Redesigning a nanobody against an AsnC/Lrp domain protein

The target is the transcription regulator AsnC/Lrp ligand binding domain-containing protein from Burkholderiales.

Target sequence: MITPNKFISFDQSVLAKLPALQIDKKTIGIHDLYMTVSGEFENIDEFIYALDVLYILNEVNVDFDLRTVTYVD

Starting nanobody, numbered sequentially rather than by an antibody scheme: EVQLVESGGGLVQPGGSLTLSCAASGFTFSSNGMAWYRQAPGKKRELVAGITDGGSTYYMDSVKGRFTISRDNAKNSVYLQMNSLRAEDTAVYYCARAHYLPSSGEFVVLSWGQGTLVTVSS

Folding the sequences together gives this model.
């Protein structure tokens, strides 16, 4: 039986993983970032969701043409 | 919580040897790269040596042949054997959880230890 709590738990689980996206580098390619932190995420979809949350929160800038992430000071 | 605890620092005479150890916890050690960095007073922190999860090793030029990085996945530990020590090796040495990126040829640090002081002096 599937309940709404499993979906809410997924969102909460991803939010708890946001600190794993913190690295000691100002700018990094999205692919390289995933390869660096992939051990903290179940799959690439979870990583993309977490990155999107940081983008919405203005914690990172994303260059969609260059496929890079830059951390906001 | 990731923890990296360095030990083995101390005072040593030029030409001497020291072994640094780093005990790691809070992550899957065997699937992560590790590195040693050092920072001398007034200088930027610099990579000394790195080791990938697959066992490949990398060294800065000034320590090649003198320093050896190794890991023991059973003990969740990384080591730095430092031989033929020189005054310019004096620094705080930091253990780091670090991923090697072949695309750029550099390590990206995810976590830092607190550091252990190595002083090379007469």
């Amino acid at each position: 039986m599937i309940t709404p709590n499993k979906f809410i738990s997924f969102d909460q689980s991803v939010l708890a993983k946001l600190p794993a996206l913190q690295i000691d580098k100002k700018t990094i390619g999205i692919h390289d970032l995933y390869m660096t932190v992939s051990g903290e995420f179940e799959n690439i979809d979870e990583f993309i969701y977490a990155l999107d949350v940081l983008y919405i929160l203005n914690e990172v800038n994303v260059d969609f043409d260059l496929r890079t992430v830059t951390y906001v000071d | 919580e990731v923890q990296l605890v360095e030990s083995g620092g101390g005072l040593v005479q030029p030409g001497g040897s020291l072994t640094l150890s780093c005990a790691a916890s809070g992550f899957t050690f065997s699937s992560n790269g590790m590195a040693w960095y050092r920072q001398a007073p007034g200088k930027k922190r610099e990579l000394v040596a790195g080791i990938t999860d697959g066992g490949s090793t990398y060294y800065m030029d000034s320590v090649k042949g003198r320093f050896t990085i190794s890991r023991d996945n059973a003990k969740n530990s990384v080591y730095l054997q430092m031989n033929s020590l020189r005054a310019e090796d004096t620094a705080v040495y930091y253990c780091a959880r670090a991923h090697y990126l072949p695309s750029s040829g550099e390590f990206v640090v995810l976590s830092w230890g607190q550091g252990t002081l190595v002083t090379v002096s007469s």

Nothing here is measured in a lab; every structure and every change in binding is a model's prediction.

In the nanobody's CDR3 loop, L110 rests against target T36. Is the substitution L110E predicted to raise, lower or preserve binding?

Result: It lowers predicted binding, and the starting design stays. The model cannot place this variant reliably. One likely reason is that the glutamate brings a negative charge near the target's own E40.

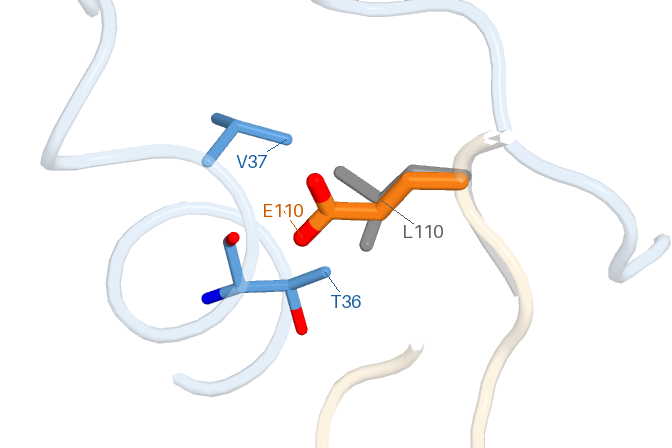
L110E laid onto the earlier design's pose near target T36 and V37, with the old side chain in gray, the new one in orange and target residues in blue. These views use one predicted model apiece and draw its polar contacts as dashes; the discussion ignores those that don't recur across predictions.

Binder H99 lies against target M35 and T36, and binder L110 also touches T36. Does the variant with H99P and L110N enhance predicted binding?

Result: No, it reduces predicted binding, and no dependable pose emerges. Proline may distort the loop, and asparagine offers less nonpolar surface than leucine, but their effects cannot be separated.

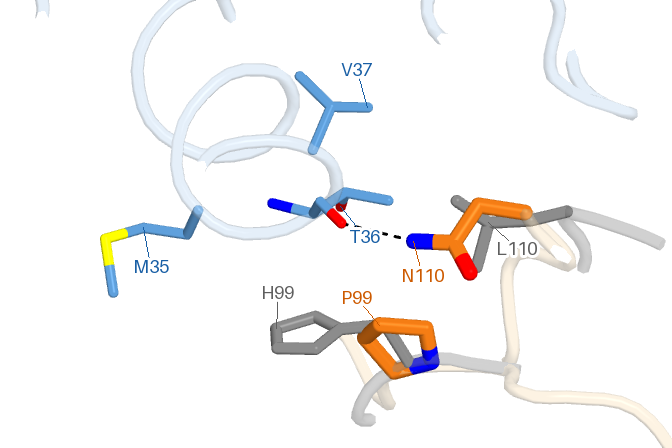
H99P and L110N, with target M35, T36 and V37.

So if we introduce L110Q, replacing the leucine on target T36 with glutamine, does predicted binding go down?

Result: No, it is predicted to go up, and this becomes the best design so far. Q110 keeps the contact with target T36 and adds a hydrogen bond to its backbone. Glutamine is about the size of glutamate but is neutral and can donate a hydrogen bond, which probably explains their opposite outcomes.

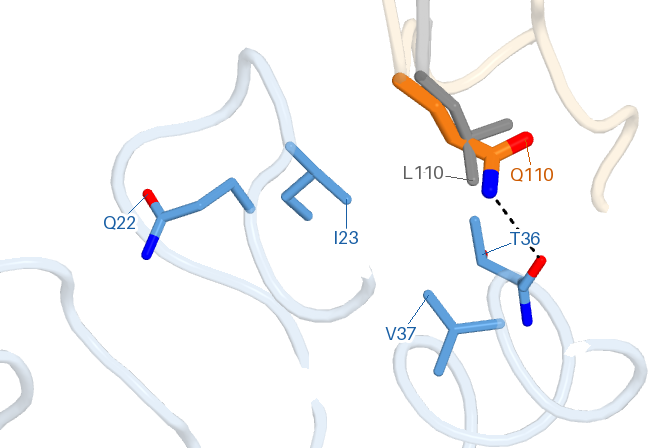
L110Q, with target Q22, I23, T36 and V37.

Binder R97 forms a salt bridge with target E40, while binder V109 touches target D24 and shares a backbone-to-backbone hydrogen bond with it. Is the variant with R97Q and V109R worse at binding than the best design so far?

Result: Yes, it is predicted to be far worse, and its placement is uncertain. Glutamine cannot supply the charge that pairs with E40, a plausible cause, though the long arginine at 109 may also interfere.

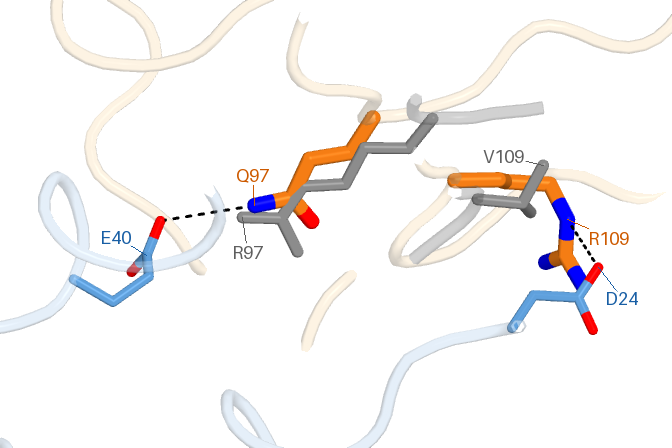
R97Q and V109R, with target D24 and E40.

Binder S103 hydrogen bonds to target D32, and binder Q110 touches target T36 and bonds to its backbone. Do S103H and Q110R together compromise binding?

Result: No, they are a predicted improvement, and both are carried forward. H103 retains the bond to D32. R110 keeps both interactions with T36, reaches target V37 and adds a salt bridge with target E40. Arginine seems to offer what glutamine does plus a complementary charge, although the histidine may share in the gain.

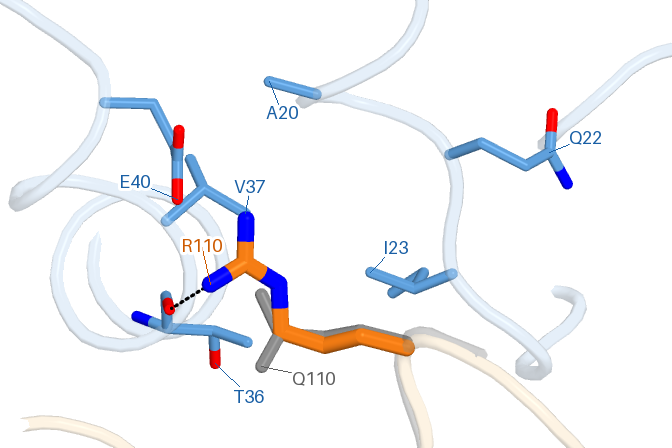
Q110R, with target A20, Q22, I23, T36, V37 and E40.

Binder H99 now hydrogen bonds to the backbone of target M35 while resting on M35 and T36. Does H99S raise, lower or preserve binding?

Result: It lowers predicted binding sharply. S99 still touches T36 but loses both interactions with M35. Serine can form hydrogen bonds too, but it is probably too short to reach that backbone or cover the surface the ring covers.

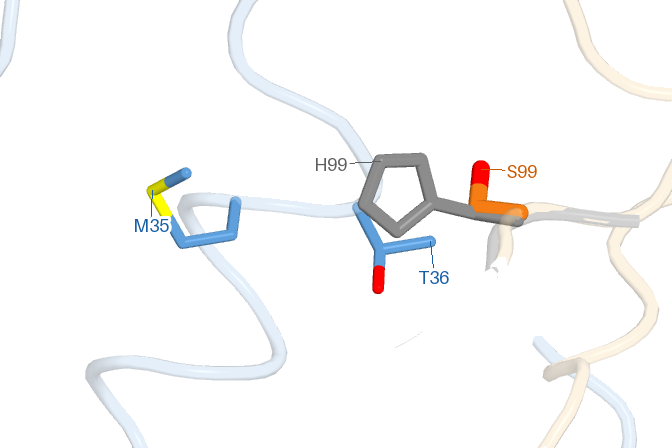
H99S, with target M35 and T36.

Binder R97 pairs with target E40, binder H99 engages target M35 and T36, and binder L101 leans on target D32. Does a variant combining R97H, H99Q and L101R enhance binding?

Result: No, it greatly reduces predicted binding, leaving no trustworthy pose. Histidine is shorter than arginine and mostly uncharged, so the salt bridge is likely lost. With three contact residues changed at once, however, none can take the blame alone.

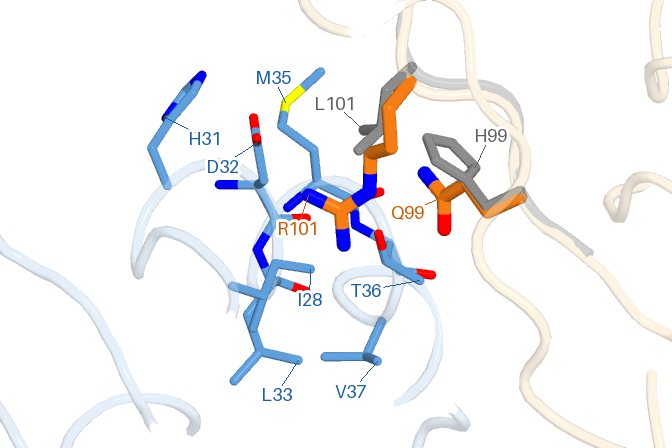
H99Q and L101R laid onto the earlier design's pose, with target residues including D32, M35 and T36.

R97M swaps the arginine paired with target E40 for a long, uncharged side chain. If we introduce it alone, does binding go down?

Result: Yes, predicted binding drops steeply. M97 makes no lasting contact with the target, and binder R110 loses its hydrogen bond to the backbone of target T36. This suggests that the salt bridge from position 97 also positions other parts of the loop, and that length cannot stand in for charge.

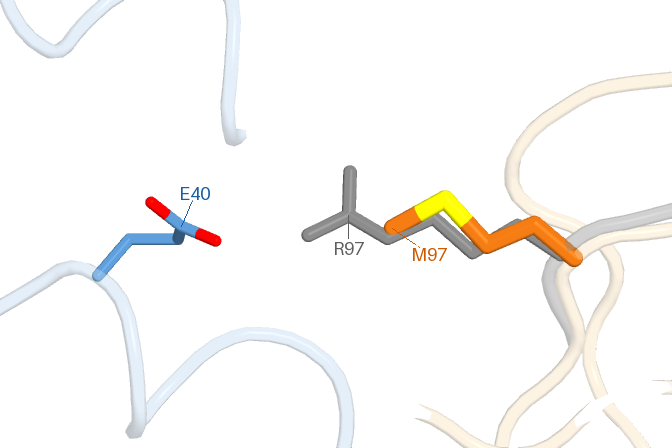
R97M, with target E40.

Binder L101 touches target D32, while binder R110 engages target T36, V37 and E40. Is the variant with L101D and R110D worse at binding than the best design so far?

Result: Yes, much worse in the prediction, with no clear binding arrangement. Each substitution puts a negative charge beside an acidic target residue, so repulsion at either site is a reasonable explanation.

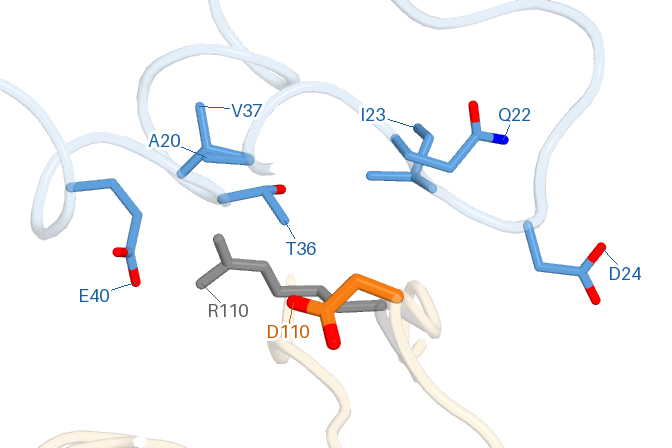
R110D laid onto the earlier design's pose, with target residues including T36, V37 and E40.

Binder P102 and F107 have no consistent contact with the target, while binder V109 sits against target D24, their backbones hydrogen bonded. Do P102E, F107W and V109I compromise binding?

Result: No, they improve predicted binding, and all three join the best design so far. I109 keeps the same interactions with D24, and neither E102 nor W107 finds a steady partner. Elsewhere, binder H103 now nestles against target D32. A subtle change in loop shape is possible, but the contacts do not reveal which substitution helps.

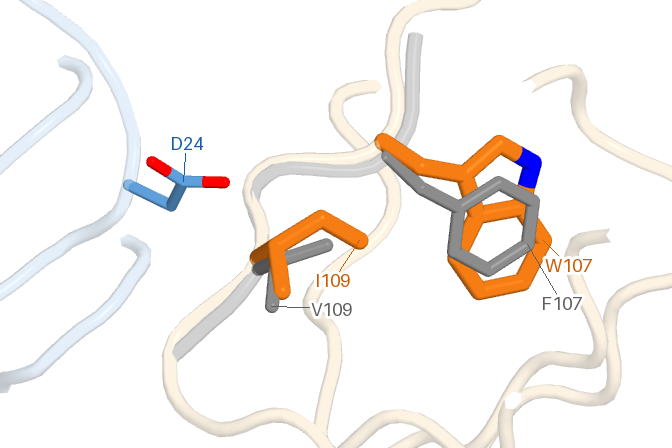
V109I and F107W, with target D24.

Binder L101 rests on target D32, and binder E106 forms a salt bridge with target K25. Do L101I and E106R raise, lower or preserve binding?

Result: They lower predicted binding by a wide margin, and the model settles on no reliable pose. Arginine at 106 would face a lysine, likely turning attraction into repulsion. Isoleucine branches closer to the backbone than leucine and may also fit poorly.

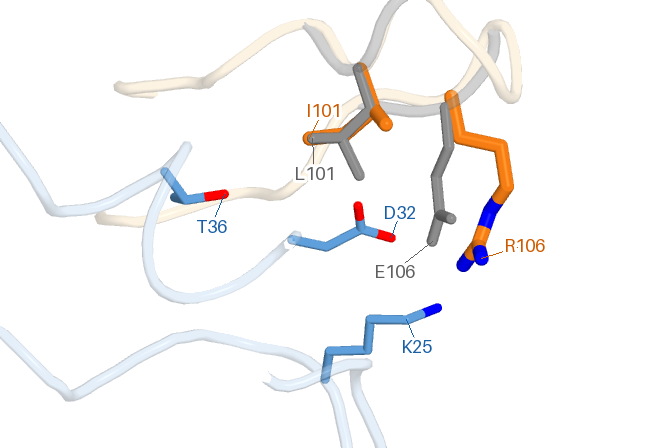
L101I and E106R laid onto the earlier design's pose, with target K25, D32 and T36.

Binder G105 has no regular partner, and binder I109 lies along target D24. Binder R110 now bonds to the backbones of target A20 and T36, touches T36 and V37, and pairs with E40. Does the variant with G105D, I109V and R110I enhance binding?

Result: No, predicted binding is greatly reduced. I110 only touches T36, as its side chain can form neither hydrogen bonds nor a salt bridge. V109 keeps its backbone bond, but it and binder W112 no longer press against D24, and D105 finds no stable partner. The losses at 110 look most serious, though this variant does not isolate them.

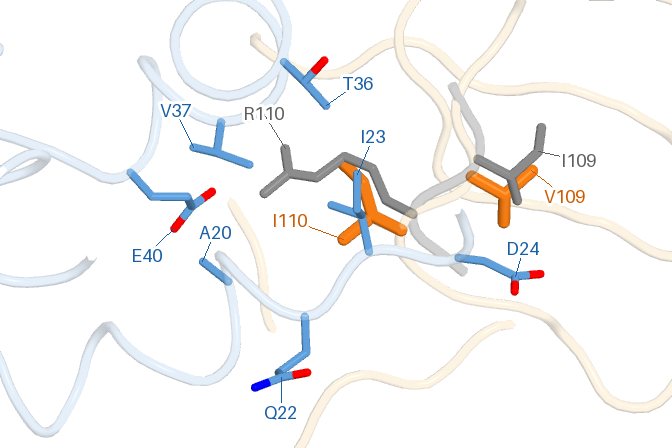
R110I and I109V, with target residues including A20, D24, T36, V37 and E40.

Binder H99 rests on target M35 and T36 and bonds to the M35 backbone, while binder E106 pairs with target K25. So if we introduce H99F and E106W, does binding go down?

Result: Yes, predicted binding falls a long way, and the pose becomes uncertain. Phenylalanine keeps a ring but lacks histidine's hydrogen-bonding nitrogens, and tryptophan has no charge to offer K25. Either loss, or the added bulk, could be responsible.

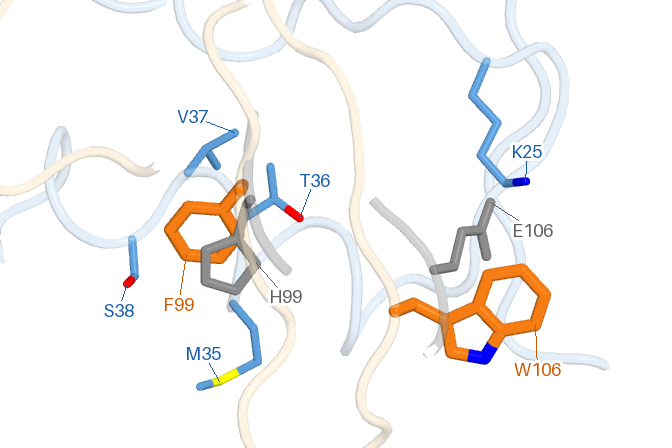
H99F and E106W laid onto the earlier design's pose, with target K25, M35, T36, V37 and S38.

R110I on its own replaces the arginine that reaches target A20, T36, V37 and E40. Is this variant worse at binding than the best design so far?

Result: Yes, it is predicted to be far worse. I110 retains only the contact with T36, and binder W112 again stops pressing against target D24. This substitution is enough for a large loss without G105D or I109V, suggesting that the site rewards arginine's reach, hydrogen bonds and charge over nonpolar contact alone.

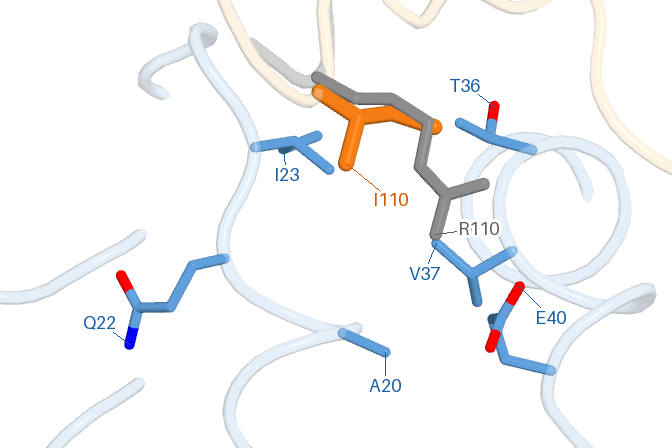
R110I, with target A20, Q22, I23, T36, V37 and E40.

Binder I109 touches target D24 and shares a backbone hydrogen bond with it. Does I109L compromise binding?

Result: Yes, it compromises predicted binding. L109 keeps both interactions, but in the binder's framework W112 loses its hydrogen bond to D24, while R45 gains a salt bridge to that residue. Isoleucine's branching may better support an extended backbone here, though this exchange of contacts does not clearly explain the decline.

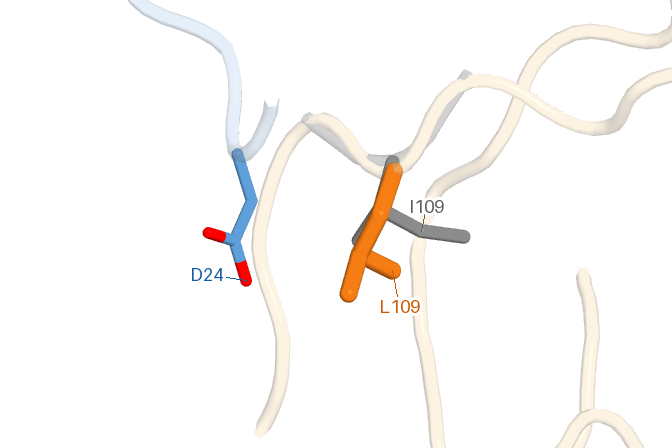
I109L, with target D24.

Binder A98 sits between R97 and H99 and makes no sustained contact with the target. Does A98V raise, lower or preserve binding?

Result: It roughly preserves predicted binding, so the best design so far keeps its alanine. V98 has no steady partner either. Binder E106 gains close contact with target K25, while binder W112 loses some with target D24. The position seems to tolerate a little extra bulk without benefiting from it.

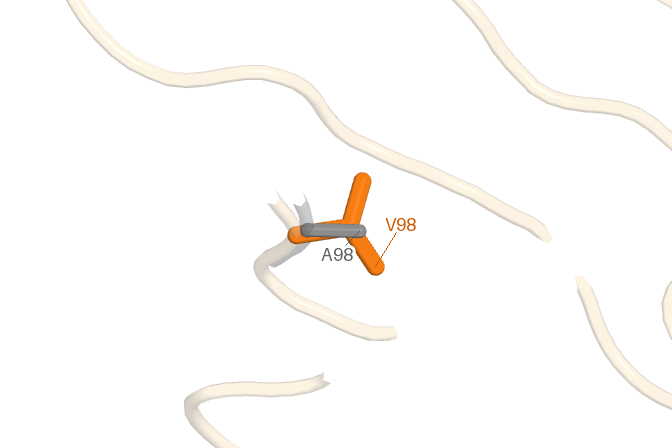
A98V, with no target residue near enough to be drawn.

Binder L101 lies against target D32. Does the L101Y variant enhance binding?

Result: No, it strongly reduces predicted binding, and the nanobody can no longer be placed with confidence. Tyrosine may be too large for the space beside the target's helix. Variants carrying arginine, aspartate or isoleucine here also fare badly, which fits a preference for leucine's shape, although each includes other substitutions.

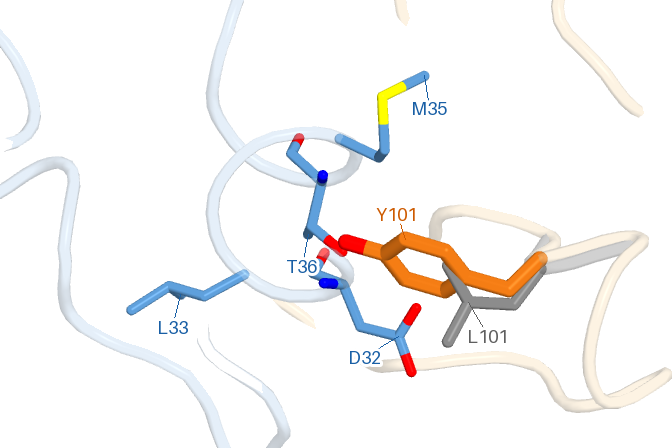
L101Y laid onto the earlier design's pose, with target D32, L33, M35 and T36.

The best design overall carries P102E, S103H, F107W, V109I and L110R, the last reached by way of glutamine. It is predicted to bind far better than the starting nanobody, and its interface is modelled with confidence.

Final sequence: EVQLVESGGGLVQPGGSLTLSCAASGFTFSSNGMAWYRQAPGKKRELVAGITDGGSTYYMDSVKGRFTISRDNAKNSVYLQMNSLRAEDTAVYYCARAHYLEHSGEWVIRSWGQGTLVTVSS

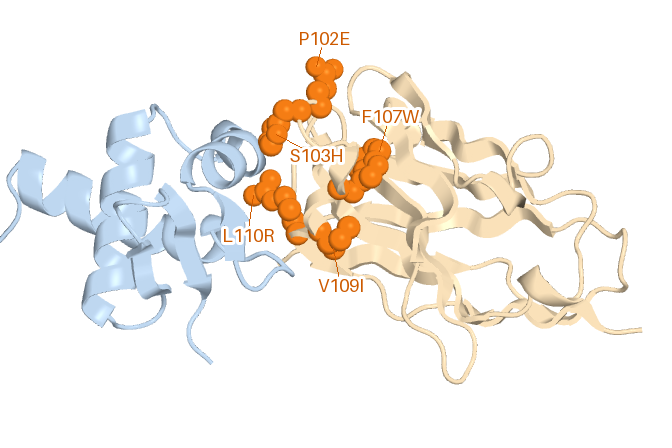
The whole final complex, with the target in pale blue, the binder in pale orange and side chains that differ from the start as orange spheres.

Against this target, the predictions favor a CDR3 loop that matches surface charges and hydrogen bonds to exposed backbone. They favor arginine at both binder positions 97 and 110, paired with target E40, with R110 also reaching the backbones of target A20 and T36. Histidine suits position 99, where it covers target M35 and T36 and bonds to the M35 backbone. Binder L101 and the hydrogen-bonding H103 meet target D32, and an acidic residue at 106 complements target K25, though positions 103 and 106 are never varied alone.

Along the target's loop, the predictions prefer isoleucine to leucine at binder position 109, which holds target D24 together with framework W112. Binder V108, never substituted, provides nonpolar contact with target I23, I28 and T36. Binder positions 98, 102 and 107 make no steady contact and appear to leave room for change.

The predictions argue against removing the charge at binder position 97, shrinking 99, putting a bulky ring at 101, or placing an acidic or purely nonpolar side chain at 110. On the weaker evidence of combined substitutions, they also discourage setting like charges opposite target D32 or K25.